# Fitting a minibinder to the quinol monooxygenase YgiN

A glutamine sat at one side of the binding site on YgiN, a quinol monooxygenase from Bacteroidota, offering an amide that can both donate and accept hydrogen bonds. Nearby lay a patch of methionines, phenylalanines and leucines with a charged rim. All structures and binding effects described here were predicted by computer, and none was measured.

Target sequence (possibly one domain of the protein): MSNDSKPVTVLITSRIKPGKMETAKFELDTVIKTVIERESACQGIQVYDNPDDPQQLLIIEKWNSKDIFLGPHMQEPHMIAFMKVAESFLDGKAAFTFWNEVLSTT

Starting binder, 94 residues: MEDEEELRRLLERFLRRLNRFLRGELSFSPSFLERIYRVLKILRREYGFSLEEIENILFAAFYFYSDEDEEELFKRFEMSVREALRRKRRRRRR

Co-folded model of the target and the binder:
């Protein structure tokens, strides 16, 4: 009970190799559909590009808990497959930060 | 003995792959690597994990590396191991 309970928002910033943005968006679309279909702990995923930086993506994910995101989610076969394919389009490491929602209009 | 050598080679290959991706930014201390090796040996010998399953545990723990210290990285590794054990026990009940 005590370690398990708080919803979390995960912000993921990444750079995409030049010429690989379409590949990255295709692979993200594919894995996100699988996550939404198979992982009920995921409350939603949104992907943004930056009109001022063609290599940048921002991914915002809402999960029932940080422990589920870091544990069960990362062990899913579709996530392991995605991680391996991401080597082909990521330009360095992604940055992950974890946030609590404090205000919402919805 | 042969099992230990296989696990060392697997971890070395994984680290080389990860370092290529991170352009040489990753460095693990020998004591951290020894902690990892000890856990992997238990998974092979006591729980029957395959080398592929062990590689997947390593990917789940380390692949989207951030600038965390080794203690936080070991906690992520432990979480990955715990989940893999849960999944292996669930499969055996089928």
């Amino acid at each position: 009970m005590s370690n398990d309970s708080k919803p979390v928002t995960v912000l993921i910033t990444s750079r995409i190799k030049p010429g690989k943005m379409e590949t990255a968006k295709f692979e993200l679309d594919t894995v996100i559909k699988t996550v939404i279909e198979r992982e009920s702990a995921c409350q939603g995923i949104q992907v943004y590009d930056n009109p001022d930086d063609p290599q940048q993506l921002l991914i915002i994910e809402k999960w029932n808990s940080k422990d589920i995101f870091l544990g069960p989610h990362m062990q899913e076969p579709h996530m392991i497959a995605f991680m391996k394919v991401a080597e082909s389009f990521l330009d360095g490491k992604a940055a992950f930060t974890f946030w609590n929602e404090v205000l919402s209009t919805t | 003995m042969e099992d230990e050598e296989e696990l060392r080679r697997l971890l070395e290959r994984f680290l080389r792959r990860l370092n290529r991706f991170l352009r040489g930014e990753l460095s693990f201390s020998p004591s951290f690597l020894e902690r990892i090796y000890r856990v992997l040996k238990i998974l092979r010998r006591e729980y029957g994990f395959s080398l592929e399953e062990i590689e997947n545990i390593l990917f789940a723990a380390f692949y989207f590396y951030s600038d965390e210290d080794e203690e936080e990285l070991f906690k992520r590794f432990e979480m990955s191991v715990r989940e893999a054990l849960r999944r292996k026990r669930r499969r055996r009940r089928r």

The binder met that glutamine, Q75, with helices 3 and 4. Its loop residues Y63 and F64 covered the patch around the target's M83, while helix 1 and the following loop reached the target's E87, D91 and K93. Each step applied one or more mutations to the working design, the best binder up to that point, and was compared with it.

## The hydrophobic patch and helices 3 and 4

The first step made Y63F+K75R+M79L, and predicted affinity rose. Binder Y63 had rested against the target's M83 and E87, hydrogen-bonding to the latter. Phenylalanine gave up that bond but also reached the target's A86 and L90, suggesting a good fit for a wholly nonpolar ring. In helix 4, R75 formed a salt bridge with target D67 that lysine had not, while L79 kept methionine's contacts with target D67 and L70. Their separate contributions were unresolved, and all three entered the working design.

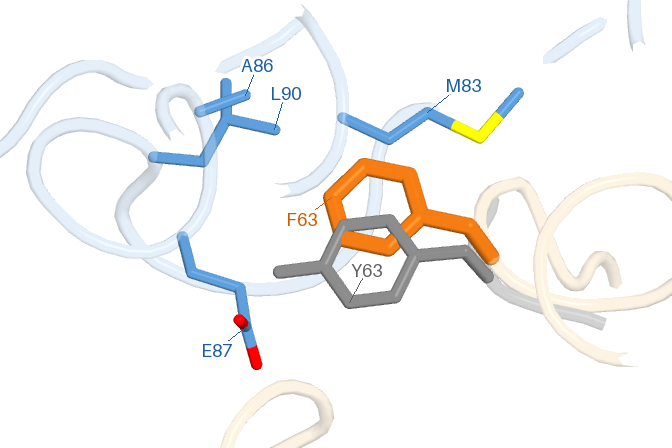
Y63F beside the target's M83, A86, E87 and L90, with the old side chain gray, the new one orange and target residues blue. Only one of the repeated predictions is pictured each time, with dashes for its possible hydrogen bonds; some don't hold up in repeat predictions, and the text doesn't count them.

With I57V, the modelled interface deteriorated. Both side chains at this helix 3 position only grazed the target's Q75, and binder L79 lost its contact with target D67. These small differences did not clearly explain the result, and isoleucine stayed.

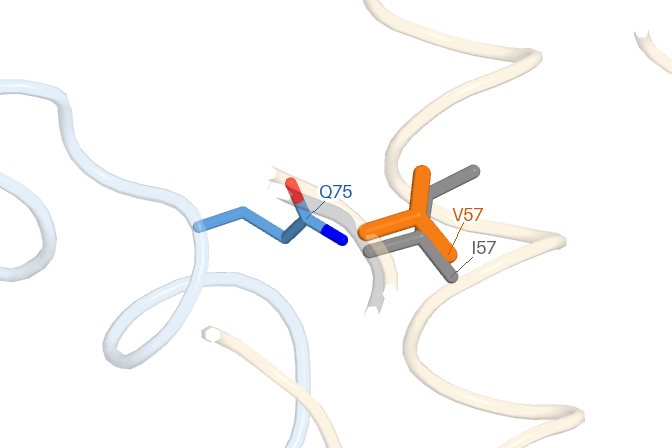
I57V near the target's Q75.

R23V+E83K+R86K ranked far lower, and no reliable binding arrangement emerged. In the working design, R23 had formed a salt bridge with target D91, E83 had lain against target G71, P72 and Q75, and R86 had had no lasting contact. Removing the bridge or reversing the charge at position 83 could each have done the damage, and the set was dropped.

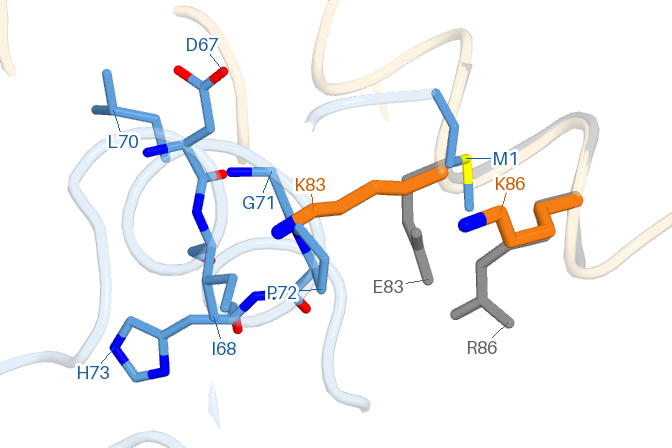
E83K and R86K, with the variant laid onto the earlier design's pose, near target residues including L70, G71, P72 and H73.

Next came I57L+A60Q+A84M, a far poorer predicted binder that could not be placed on the target with any certainty. The binder's A60 had sat against target M74 and Q75, with I57 and A84 just brushing Q75. Replacing both alanines with long side chains may have crowded this region, though no single mutation could be blamed. None was kept.

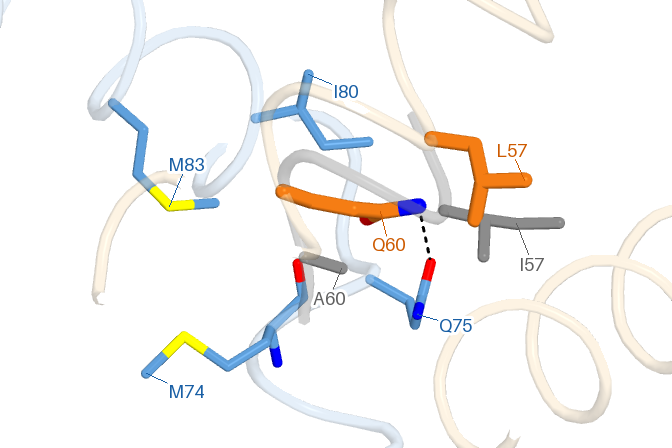
A60Q and I57L beside the target's M74, Q75, I80 and M83.

F59Y left predicted affinity about level. The helix 3 ring still lay against the target's M83 and K84, and its new hydroxyl hydrogen-bonded to target E87, while binder L79 lost touch with target D67. An added bond may only repay the cost of stripping water from its partners, and F59 remained.

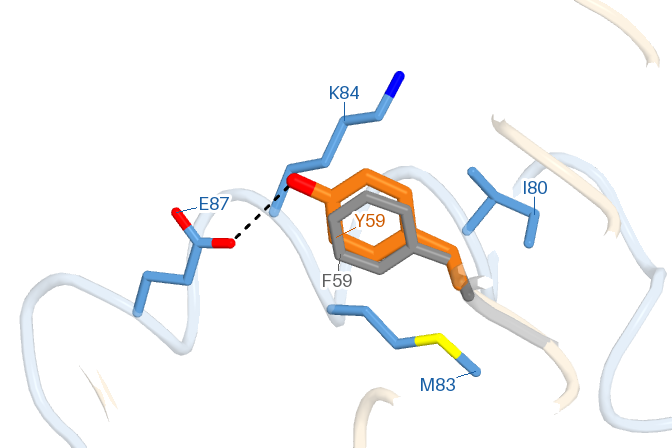
F59Y among the target's I80, M83, K84 and E87.

A60K made the modelled interaction far weaker, leaving no trustworthy pose. Alanine had presented just a methyl group to the target's M74 and Q75. The likely inference was that a long, charged side chain could not be accommodated there, which also fitted the earlier result with glutamine. Lysine was rejected.

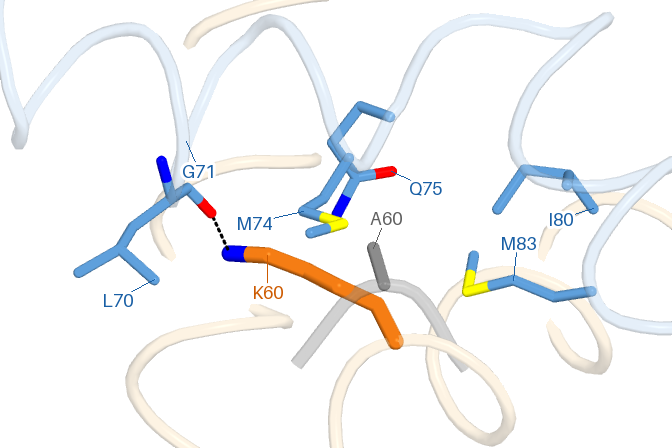
A60K with the target's L70, G71, M74, Q75, I80 and M83.

After F63D, predicted affinity fell sharply and the complex had no well-defined geometry. The phenyl ring had covered the target's M83, A86, E87 and L90. Aspartate would leave much of that surface bare and put a negative charge beside target E87, both plausible penalties. F63 was retained.

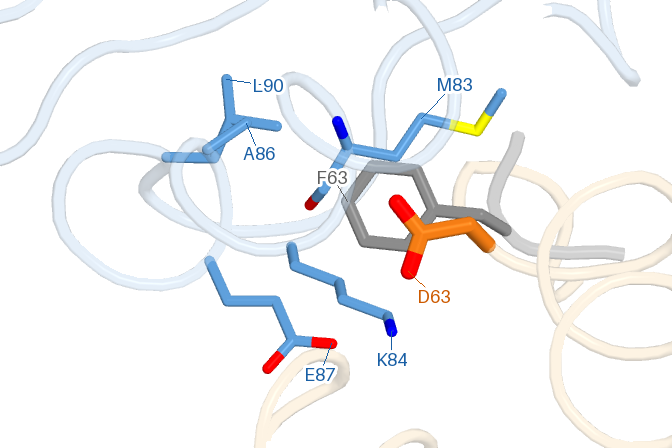
F63D facing the target's M83, K84, A86, E87 and L90.

## The loops and the surface around target Q75

The variant E25Y+D67L+R86M ranked lower. The binder's loop residues E25 and D67 had both formed salt bridges with target K93. Y25 made no persistent contact, L67 only skimmed the lysine, and position 86 stayed disengaged. Binder R76 and L79 also lost their contacts with target L70 and D67, respectively. Losing the acidic partners of K93 was a plausible cause, though not an isolated one, and the variant was set aside.

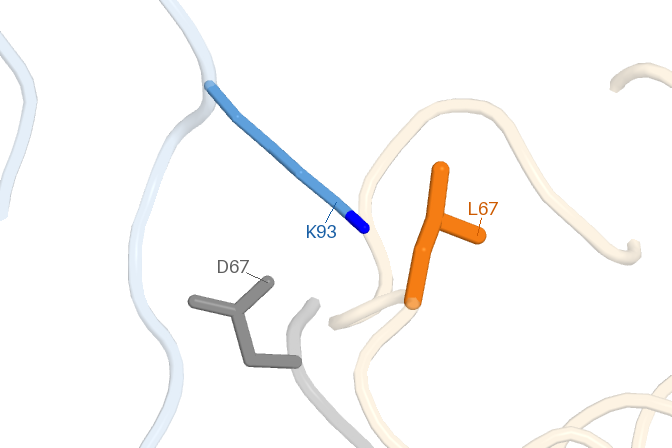
D67L near the target's K93, with the old binder laid onto the new pose.

A60G made the modelled interaction far stronger. Where alanine had pressed against target M74 and Q75, glycine only lightly touched those residues and M83. The backbone hydrogen bond involving target Q75 moved from binder S80 to I57, and S80 settled against the glutamine. Binder E83 lost its contact with target G71, and binder R87 its bond to the backbone of target P72.

Glycine usually destabilizes a helix, but here even a methyl group seemed to obstruct the fit. That reading agreed with the lysine and glutamine variants, and G60 joined the working design.

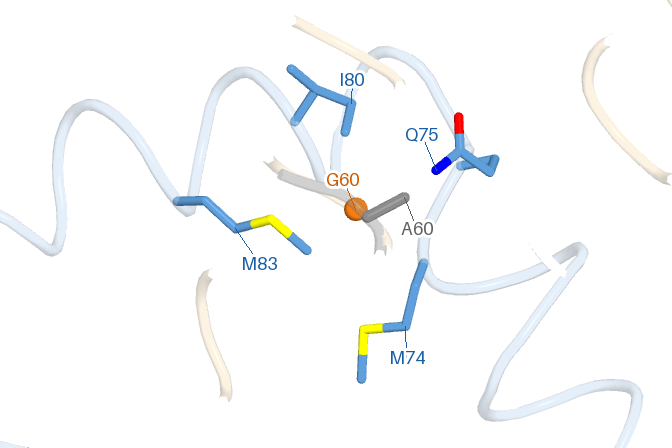
A60G beside the target's M74, Q75, I80 and M83.

With E25G+F63M+L79I, the modelled interface deteriorated greatly. G25 could not keep the salt bridge to target K93, and M63 held target M83 and E87 but no longer reached A86. I79 touched target L70 instead of D67, while binder R76 lost L70. Binder R87 regained its bond to the backbone of target P72. A flexible methionine may have covered the patch less well than a ring, but the effects were inseparable, and all three mutations were discarded.

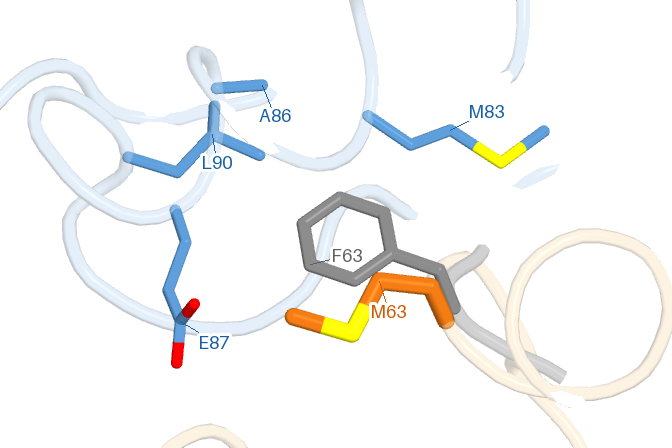
F63M against the target's M83, A86, E87 and L90.

Y65Q ranked about the same as the working design. The loop tyrosine had been only marginally in contact with target K93 and A94, and glutamine was similarly peripheral, also brushing target F96. Binder R87 bonded to the backbone of target P72 without evident benefit, and Y65 stayed.

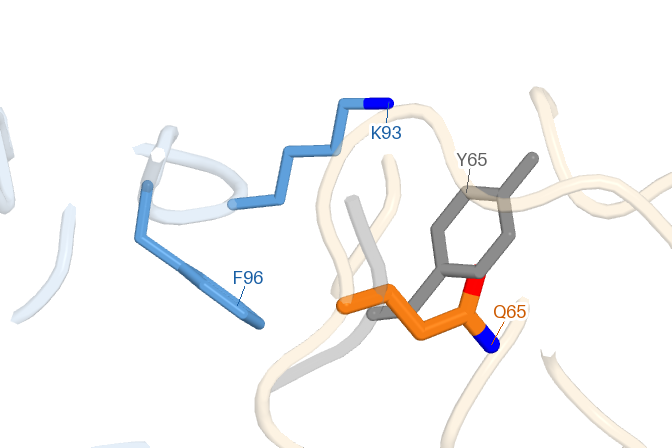
Y65Q near the target's K93 and F96.

S80N produced a better predicted binder. Serine in helix 4 had leaned on target Q75 and hydrogen-bonded to it. Asparagine kept both interactions and added a bond to the backbone of target L70, while the backbone bond involving Q75 passed from binder I57 to N56. The longer amide apparently linked groups that a short hydroxyl could not span, and N80 was carried forward.

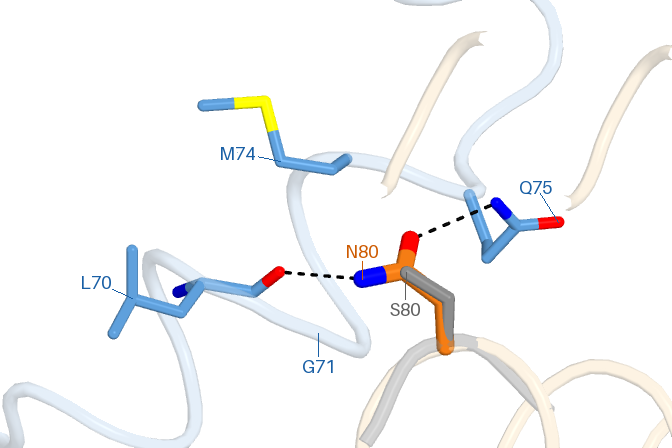
S80N among the target's L70, G71, M74 and Q75.

## Side chains bordering the patch

Y65A brought no appreciable change in predicted affinity. The faint contacts with target K93 and A94 disappeared, and binder F59 picked up target M83. Together with the glutamine result, this suggested that the tyrosine contributed little to the interface. The working design was unchanged.

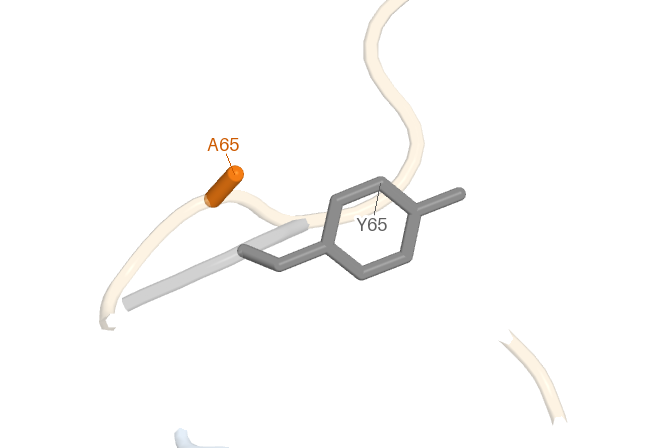
Y65A, with no target residue close enough to be drawn.

For F21W+E83W+A84H, predicted affinity fell a long way. In helix 1, W21 kept target L90 and G92 but exchanged E87 for K93. W83 lay against target P72 and Q75 much as glutamate had. H84 made closer contact with Q75 than alanine and hydrogen-bonded to it, and binder I57 regained its backbone bond there. However, binder R87 lost its salt bridge with target E76. The added bulk may have disturbed the fit despite the new bonds, and the set was not adopted.

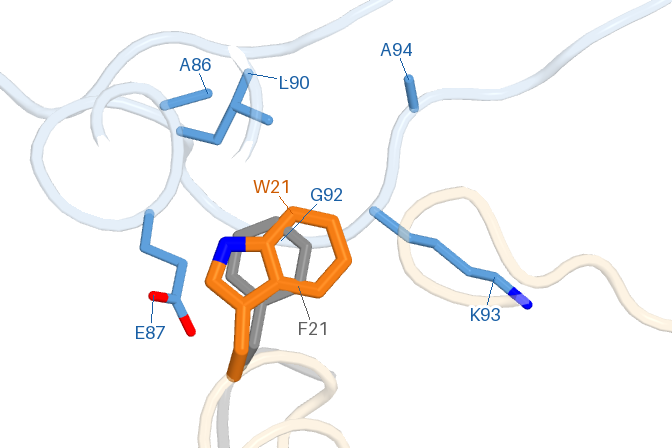
F21W beside the target's A86, E87, L90, G92, K93 and A94.

F63Y+Y65F+L79M was a poorer predicted binder. Y63 recovered the hydrogen bond to target E87 but gave up A86 and L90. F65 engaged target L70, M74 and F96, and M79 added L70, yet binder R75 lost its salt bridge with target D67. Reversing two of the first step's mutations thus pointed the same way as that step, although F65 complicated the comparison. None was kept.

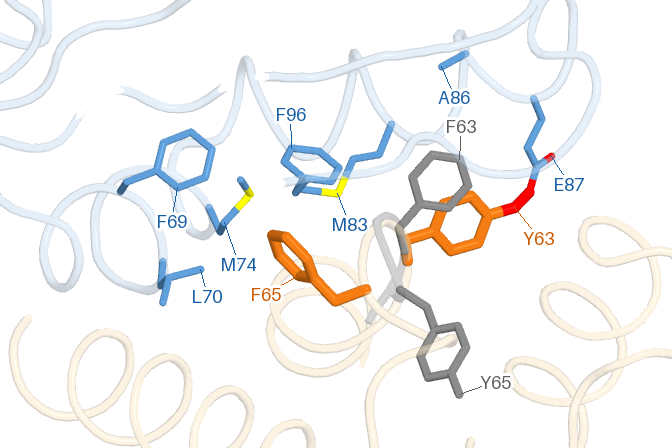
F63Y and Y65F with the target's F69, L70, M74, M83, A86, E87 and F96.

The modelled interface was essentially no better or worse with R76W. Arginine in helix 4 had rested on target L70, and tryptophan extended to target F98 as well, while binder L79 also gained L70. The contacts did not explain why the extra nonpolar surface went unrewarded, and R76 remained.

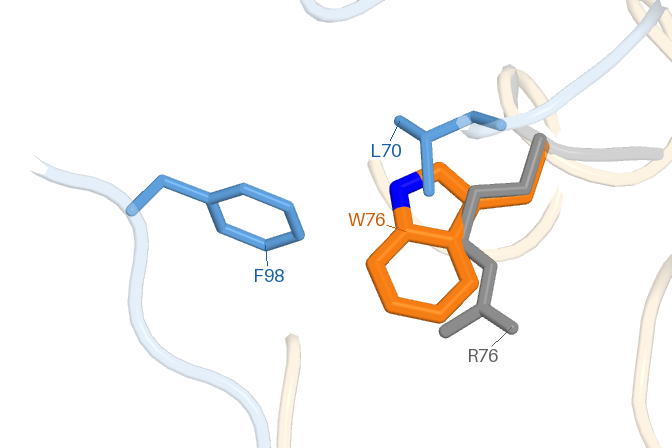
R76W against the target's L70 and F98.

## The interface as a whole

The best design carried A60G+Y63F+K75R+M79L+S80N. It ranked far higher than the starting binder, and its interface was predicted with confidence.

Final sequence: MEDEEELRRLLERFLRRLNRFLRGELSFSPSFLERIYRVLKILRREYGFSLEEIENILFGAFFFYSDEDEEELFRRFELNVREALRRKRRRRRR

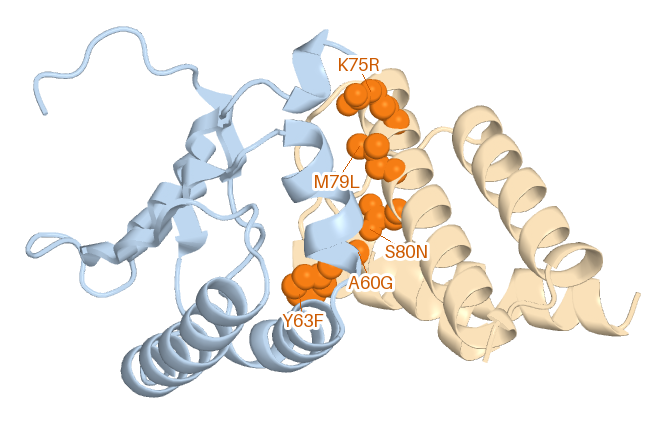
The final complex, with the target pale blue, the binder pale orange and side chains that differ from the start shown as orange spheres.

The predictions favored a close approach to the target's M74 and Q75, with glycine at binder position 60 and asparagine at 80 bonding to Q75 and the L70 backbone. They also favored nonpolar rings over the hydrophobic patch. F63 covered target M83, A86, E87 and L90, flanked by F21, F59 and F64, the last of which lay on target M74, F82, M83 and F96 and was never varied.

Around the rim, the preferred design matched charges. Binder R17, R23, R75 and R87 paired with target E87, D91, D67 and E76, respectively, and binder D67 and E72 with target K93 and K66. None of these bridges was tested alone.

The predictions argued against long side chains at binder position 60, aspartate at 63, valine at 57, and combinations that removed rim salt bridges or added bulk near target Q75. Position 65 tolerated smaller residues, and neither a hydroxyl at 59 nor tryptophan at 76 offered a predicted gain.